User: The target is a helix-hairpin-helix domain-containing protein from Pseudenhygromyxa sp. WMMC2535.

Target sequence: MDPGSLAALDQVVDVNAASAEELTSLPGIGPKRAAAIIAARPFARVDELTRVRGVGPKTLARVRARARVGVPADPAPALPPLHSRTE

Starting antibody Fv, with heavy (HC) and light (LC) chains each numbered sequentially: VH: QVQLVQSGAEVKETGESLNISCKVSGNTSTVKEISWVRQMPGNGLEWMGRINPKFSKTNYRPSFQGHVTISADKSTSTAYLQWRSLKASDTAMYYCARHTWINVDGGYEVDVIDIWGQGTMVTVSS VL: EIVMTQSPLTLPVTPGAPASISCRSSQSLLYSDGLNWLDWYLQKPGQSPQLLIYLASNRFSGVPDRFSGSGSGTDFTLKISRVEAEDVGVYYCMQDLKGPDFGQGTRLEIK

The two are predicted to dock like this:
Amino acid sequence: MDPGSLAALDQVVDVNAASAEELTSLPGIGPKRAAAIIAARPFARVDELTRVRGVGPKTLARVRARARVGVPADPAPALPPLHSRTE
Amino acid sequence: QVQLVQSGAEVKETGESLNISCKVSGNTSTVKEISWVRQMPGNGLEWMGRINPKFSKTNYRPSFQGHVTISADKSTSTAYLQWRSLKASDTAMYYCARHTWINVDGGYEVDVIDIWGQGTMVTVSS
Amino acid sequence: EIVMTQSPLTLPVTPGAPASISCRSSQSLLYSDGLNWLDWYLQKPGQSPQLLIYLASNRFSGVPDRFSGSGSGTDFTLKISRVEAEDVGVYYCMQDLKGPDFGQGTRLEIK
Repeated sequence: MDPGSLAALDQVVDVNAASAEELTSLPGIGPKRAAAIIAARPFARVDELTRVRGVGPKTLARVRARARVGVPADPAPALPPLHSRTE
Repeated sequence: QVQLVQSGAEVKETGESLNISCKVSGNTSTVKEISWVRQMPGNGLEWMGRINPKFSKTNYRPSFQGHVTISADKSTSTAYLQWRSLKASDTAMYYCARHTWINVDGGYEVDVIDIWGQGTMVTVSS
Repeated sequence: EIVMTQSPLTLPVTPGAPASISCRSSQSLLYSDGLNWLDWYLQKPGQSPQLLIYLASNRFSGVPDRFSGSGSGTDFTLKISRVEAEDVGVYYCMQDLKGPDFGQGTRLEIK
């Protein structure tokens, strides 16, 4: 497994379910905005993050690549199958 | 340049319905929300409610909840304030106003009410 | 709903003199972001309101530097260092923590 591909998948953040710590991995989201995001849940779509104090169009643009509503429950991709085994 | 242009003055009777408008001209992407503000004759400003047209979400001052309806039409960039049944106490000047984002230190984004319509005078006779 | 109380309600001022307007809120306007969510507006005679100061102390674009805002929590002040004839009107403070509430207004008059 390419570490860069696994790291990208690990950094996808569900704005409705992520912990405060996970939310702070988003660019421009410190502890205070993370707490404010949690307090403003639920969000119907990522664009609704602009309801949160401190989050406007510039912040939204920075986080959009890694922010989702309803991140799929699929586990991180298994290591490439050395033997095609599904686990 | 953004402007808010309101519909013209209204003279109505008690019990009539009314719909007044606020058209946003210019770049509508800068509009976070539109507020409606009442100013009764000789009195101060009173916030009535606001709409986020992108998400169709409204918030009302409790005293206006159920008495007026705030709506927006994104295709015409127009916000509305509506009464089903006017009362004499609805005689006032009505302003619409734009909320927009501004940046403060550290990339923190806040909103302010920076642009107001010219006002719509509504006169309701009993 | 946050009660916003302004004083004085009428402020006669000699041209060139300083003016000071007080605004007090029934609840703290200092939010967890460290900012005071208190704005000041001027409504000149026959005109729509215009923004002067946002977040207690930030002068809005195009507002003369003779206007300044200060205060935190529940007590706020708008100051005009040298009043000019064009400053006549009604000054409102406004909070926006939980839907806006305006103060009752302070009418600045030239005497």

Reply: All structures here are computed, and each statement about binding is a prediction from a modelled interface rather than a measurement.

User: The first round pairs HC Y108R with LC Y31W. Both tyrosines touch target Arg53, and HC Tyr108, in CDR-H3, also hydrogen-bonds to its backbone and contacts target Arg33 and Gly54. What happens?

Reply: The pair is predicted to diminish binding. LC Trp31 still lies against target Arg53, but HC Arg108 only grazes target Arg33. A positive charge probably suits this arginine-rich patch poorly, though the two effects cannot be separated.

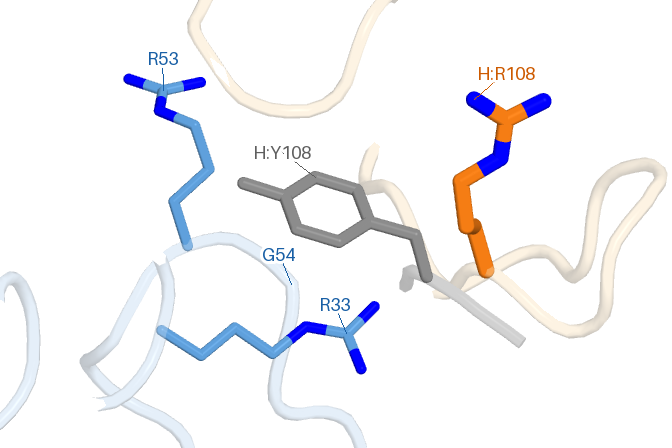
HC Y108R near target Arg33, Arg53 and Gly54, with the old side chain gray, the new one orange and target residues blue. Dashes in these pictures mark polar contacts in a single prediction; the text follows the consensus of the predictions, so the two can differ.

User: What about LC Y31I with LC D96N? LC Tyr31 rests on target Arg53, and the backbone of LC Asp96 hydrogen-bonds to that arginine.

Reply: This is a poorer predicted binder. LC Ile31 keeps its contact, but LC Asn96 hardly reaches target Arg53, and HC Tyr108 loses its hydrogen bond. Removing a negative charge beside the arginine may contribute.

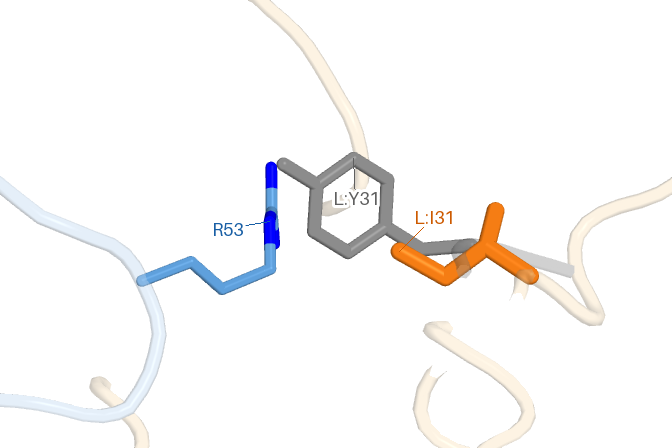
LC Y31I beside target Arg53.

User: Next come HC K57L and LC L97F. HC Lys57 sits near the like-charged target Arg51, while the LC Leu97 backbone hydrogen-bonds to target Arg53.

Reply: The variant is far less likely to bind, by the model. It has no reliable bound arrangement, so contacts cannot explain the drop.

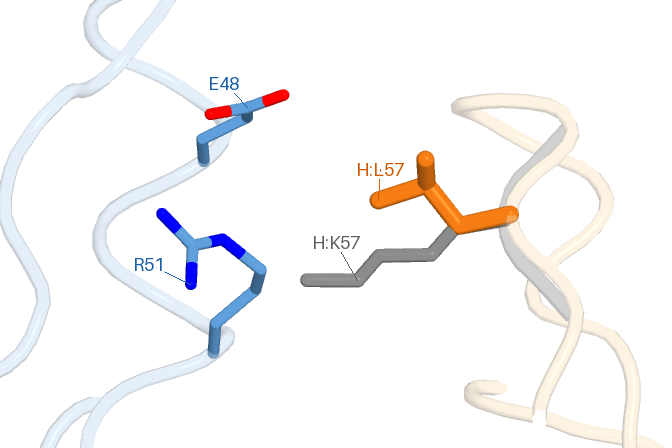
HC K57L laid onto the earlier design's pose, near target Glu48 and Arg51.

User: And HC T28S, where the CDR-H1 threonine has no consistent target contact?

Reply: It is predicted to be neutral and is not kept. The serine likewise stays off the interface.

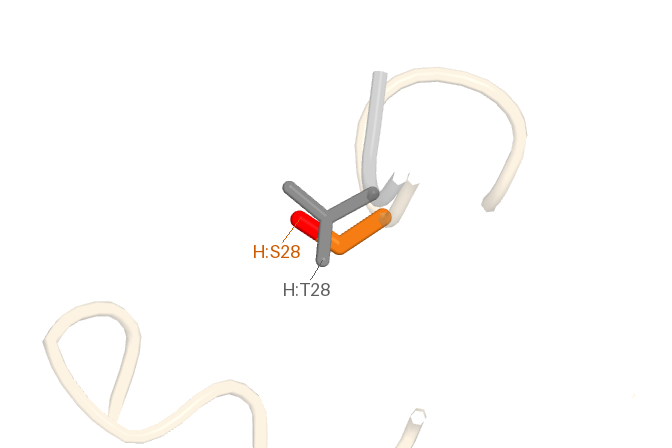
HC T28S, with no target residue close enough to draw.

User: HC Asn103, in CDR-H3, leans on target Lys58. What does HC N103Q do?

Reply: Predicted binding is about the same, so the asparagine stays. The longer glutamine hydrogen-bonds to target Lys58, perhaps only replacing one modest contact with another.

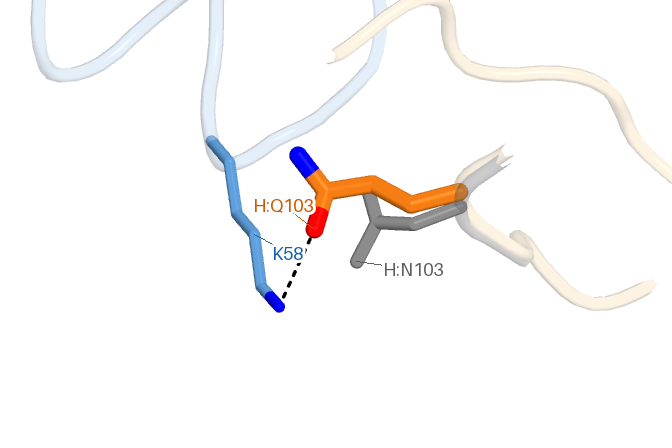
HC N103Q beside target Lys58.

User: How about HC Y108G, removing the ring that touches target Arg33, Arg53 and Gly54?

Reply: The modelled interaction gets much weaker, and no dependable pose emerges. Glycine offers no side chain for packing and may also loosen the loop.

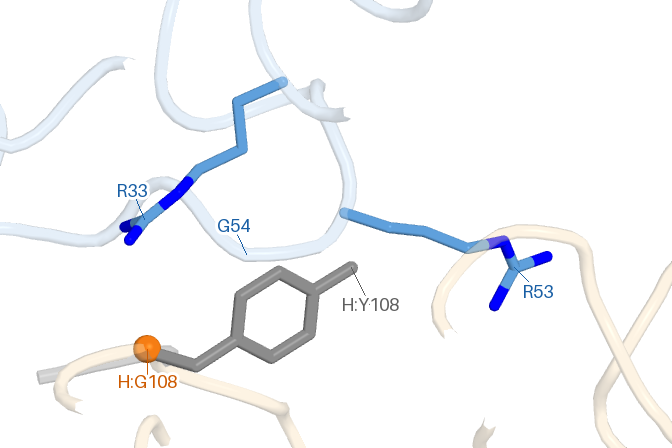
HC Y108G laid onto the earlier design's pose, near target Arg33, Arg53 and Gly54.

User: Now LC S32D with LC L97Q. LC Ser32, in CDR-L1, just brushes target Lys32, and LC Leu97 has its backbone bond to target Arg53.

Reply: Together they are predicted to boost binding, and this becomes the best design so far. LC Asp32 forms a salt bridge with target Arg33, hydrogen-bonds to the backbone of target Gly30, Lys32 and Arg33, and touches target Pro31. Backbone NH groups at the start of a helix typically welcome a carboxylate, which may explain the gain. LC Gln97 makes only glancing contacts. The pose also shifts, bringing HC Tyr108 onto target Gly28 and breaking the salt bridge between HC Lys54 and target Asp47.

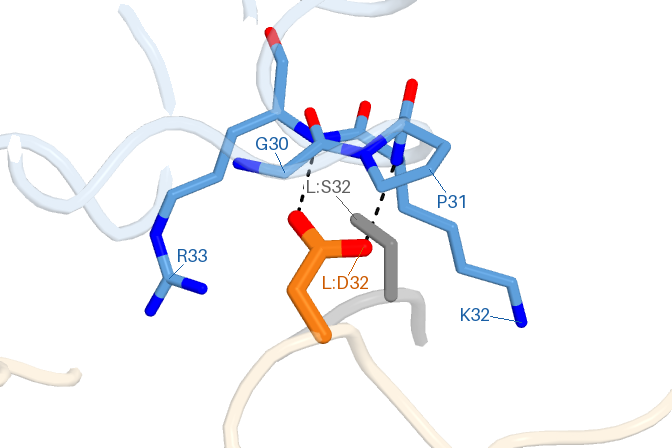
LC S32D with target Gly30, Pro31, Lys32 and Arg33, the old binder laid onto the new pose.

User: On that design, what do HC N103L and LC W37F do? HC Asn103 touches target Lys58, and LC Trp37 spans target Arg33, Arg53 and Gly54.

Reply: They are predicted to be deleterious. HC Leu103 still meets target Lys58, but LC Phe37 reaches only target Arg53. The smaller ring's reduced coverage is one plausible cause.

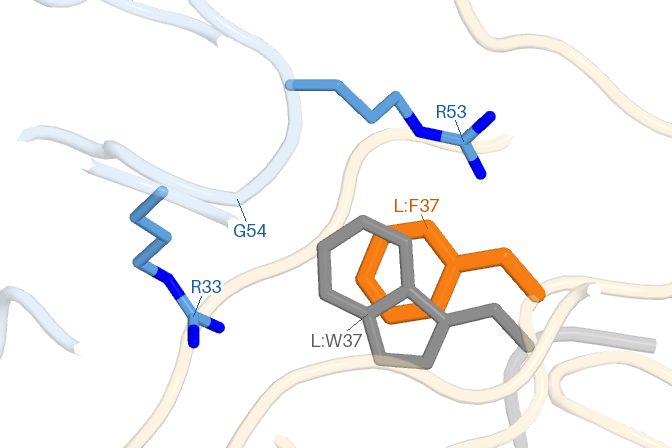
LC W37F near target Arg33, Arg53 and Gly54.

User: HC Glu109 hydrogen-bonds to the backbone of target Gly56, Lys58 and Thr59, and to the Thr59 side chain. How does HC E109V fare?

Reply: It is a far poorer predicted binder. Valine merely touches target Pro57. The glutamate appears to cap the start of another helix, which a hydrocarbon side chain cannot do.

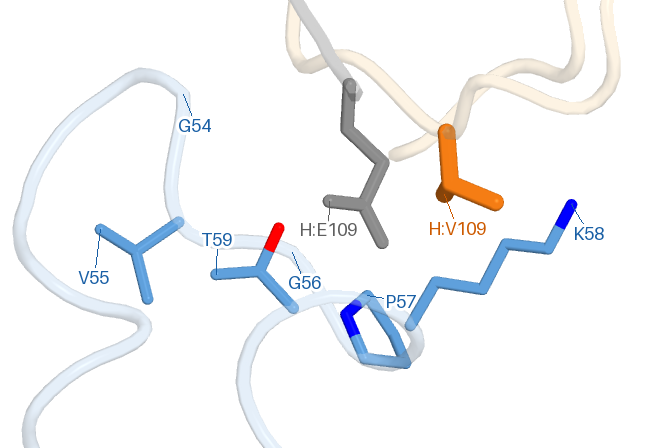
HC E109V beside the target stretch from Gly54 to Thr59.

User: What of HC Y108F with LC D32Q? HC Tyr108 lies on target Gly28 and Arg33, and LC Asp32 engages target Gly30 through Arg33.

Reply: The modelled interaction weakens. HC Phe108 retains only target Arg33, and LC Gln32 only target Gly30. The lost salt bridge and backbone bonds probably matter, though the missing tyrosine hydroxyl may too.

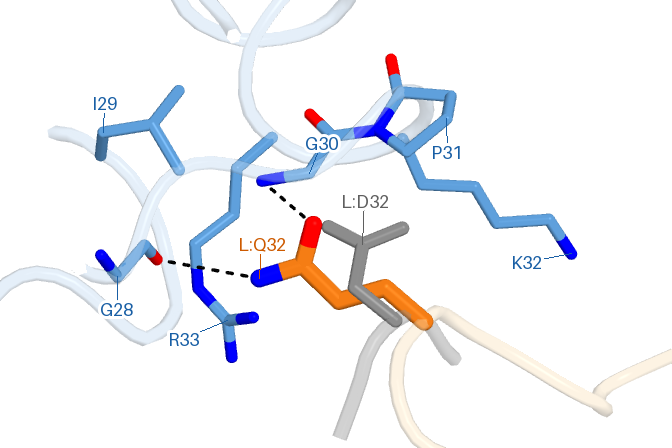
LC D32Q beside the target stretch from Gly28 to Arg33.

User: Then HC Y108T with HC D111H? Alongside that tyrosine's contacts with target Gly28 and Arg33, HC Asp111 makes a salt bridge to target Arg53 and a hydrogen bond to the target Gly54 backbone.

Reply: This is predicted to diminish binding sharply. HC Thr108 has no lasting contact. HC His111 hydrogen-bonds to target Arg53 but loses both the salt bridge and the bond to target Gly54. Lost ring packing and lost charge pairing could both contribute.

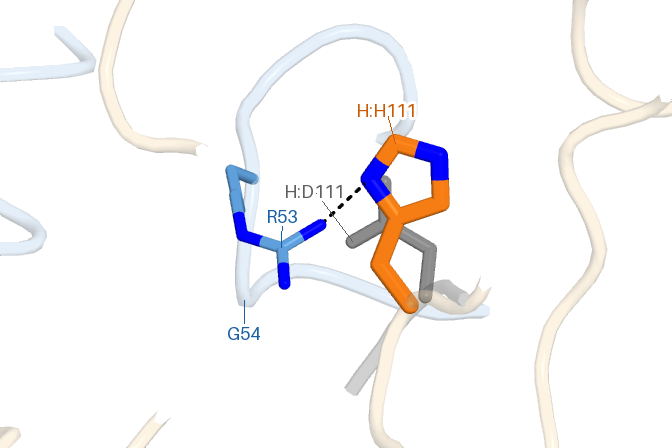
HC D111H near target Arg53 and Gly54.

User: What does HC N103R do to the asparagine's contact with target Lys58?

Reply: The design is less likely to bind, by the model. The arginine still touches the lysine, but puts two positive charges together, so repulsion is a likely reason.

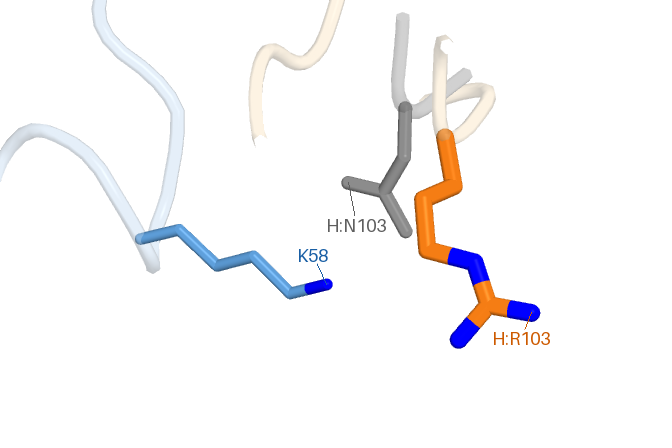
HC N103R beside target Lys58.

User: And HC N103V with HC D111Q, changing the partners of target Lys58 and of target Arg53 and Gly54, respectively?

Reply: The modelled interaction is far weaker. HC Val103 loses steady contact, while HC Gln111 stays against target Arg53 without the salt bridge or the bond to target Gly54. Either substitution could be responsible.

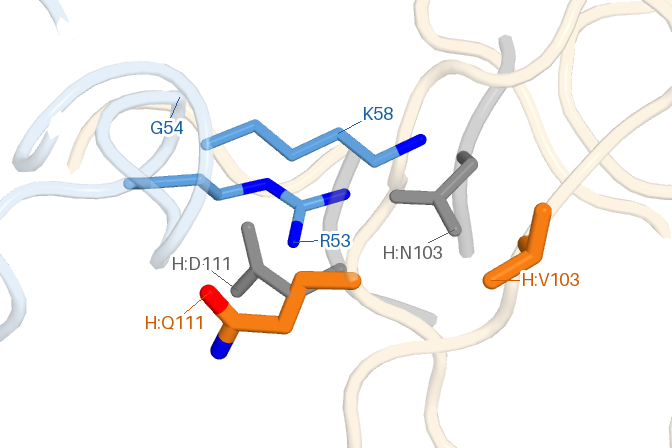
HC D111Q and HC N103V near target Arg53, Gly54 and Lys58.

User: What about HC D111L alone, replacing the aspartate paired with target Arg53?

Reply: It is predicted to be deleterious. Leucine lies against the arginine but makes no polar bonds. All three replacements here lose the salt bridge, suggesting that the negative charge matters.

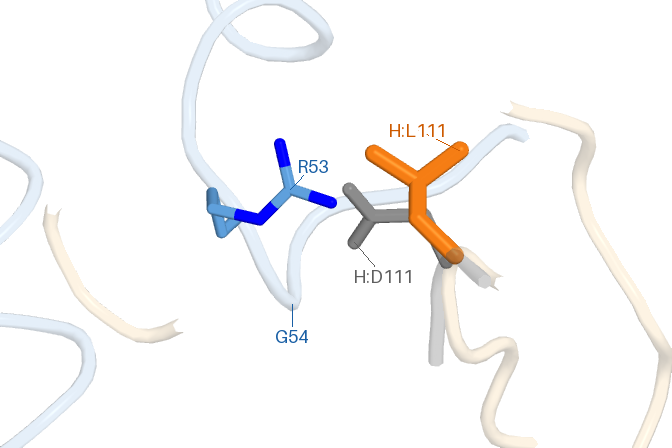
HC D111L near target Arg53 and Gly54.

User: LC D32G removes the carboxylate bonded to target Gly30, Lys32 and Arg33. What is the result?

Reply: Predicted binding diminishes. Glycine scarcely touches target Lys32, and the polar network disappears. As a lone substitution, this supports a real role in the model for LC Asp32.

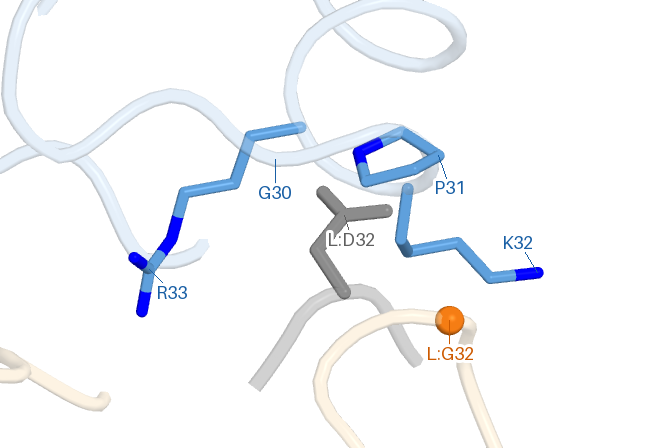
LC D32G near target Gly30, Pro31, Lys32 and Arg33.

User: LC Q97L restores the original leucine where glutamine skims target Lys32 and Arg53. What follows?

Reply: The reversal is predicted to be neutral, and the glutamine stays. Leucine only skims target Arg53, so the earlier gain most likely comes from LC S32D.

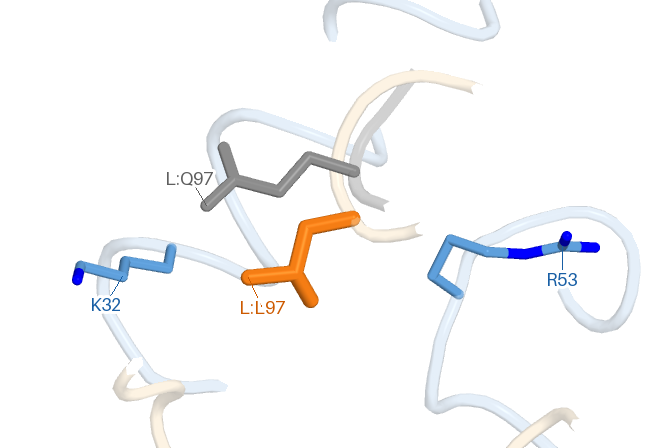
LC Q97L near target Lys32 and Arg53.

User: LC Asp33, in CDR-L1, forms a salt bridge with target Arg33. What does LC D33Y do?

Reply: It is predicted to be beneficial and is carried forward. The tyrosine gives up the salt bridge and settles on target Gly28, whose lack of a side chain lets a ring approach closely. LC Asp32 still pairs with target Arg33, so the second acid may be dispensable. Elsewhere, HC His99 gains a hydrogen bond to target Arg53, which may also help.

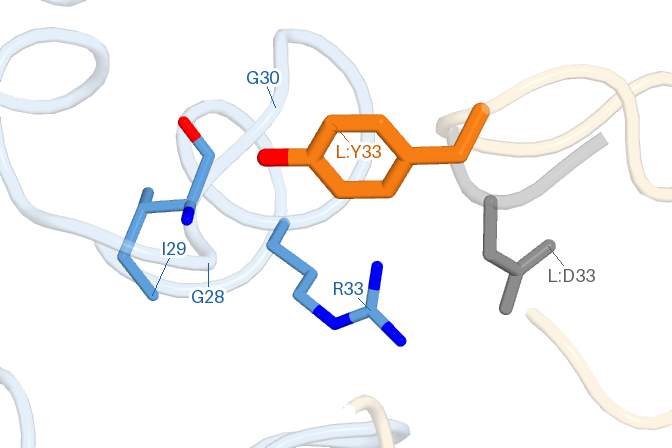
LC D33Y near target Gly28, Ile29, Gly30 and Arg33.

User: Which design is best overall, and what does this target want?

Reply: The best carries LC S32D, LC D33Y and LC L97Q, and is a far better predicted binder than the start, with a confidently modelled interface.

Final sequence: VH: QVQLVQSGAEVKETGESLNISCKVSGNTSTVKEISWVRQMPGNGLEWMGRINPKFSKTNYRPSFQGHVTISADKSTSTAYLQWRSLKASDTAMYYCARHTWINVDGGYEVDVIDIWGQGTMVTVSS VL: EIVMTQSPLTLPVTPGAPASISCRSSQSLLYDYGLNWLDWYLQKPGQSPQLLIYLASNRFSGVPDRFSGSGSGTDFTLKISRVEAEDVGVYYCMQDQKGPDFGQGTRLEIK

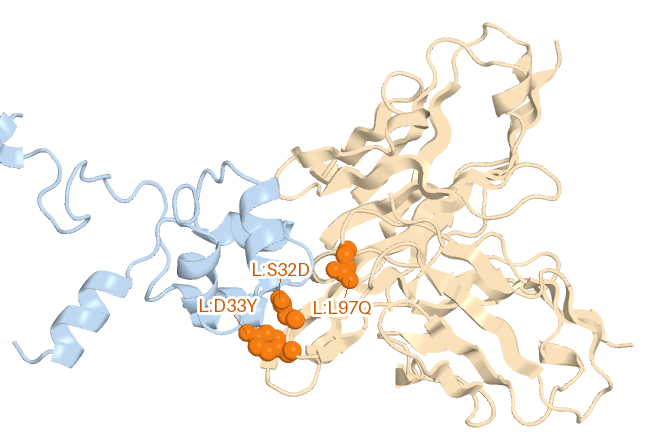
The final complex, with the target pale blue, the binder pale orange and side chains that differ from the start as orange spheres.

The predictions favor well-placed acids on this positively charged surface. LC Asp32 and HC Glu109 each bond to the backbone where a target helix begins, around Gly30 to Arg33 and Gly56 to Thr59. HC Asp111 pairs with target Arg53, supported by LC Asp96 and HC Glu33.

They also favor aromatic rings around those acids: HC Tyr108 and LC Tyr33 on target Gly28, and probably LC Trp37 on target Arg53. Opposite target Lys58, a neutral amide at HC 103 suffices, while HC 28 and LC 97 tolerate the changes tried.

The predictions argue against neutralizing the anchoring acids, stripping the ring from HC 108, or placing a positive charge next to target Lys58. Yet a salt bridge is not always worth keeping: at LC 33, they favor a ring that packs against the target's glycine loop.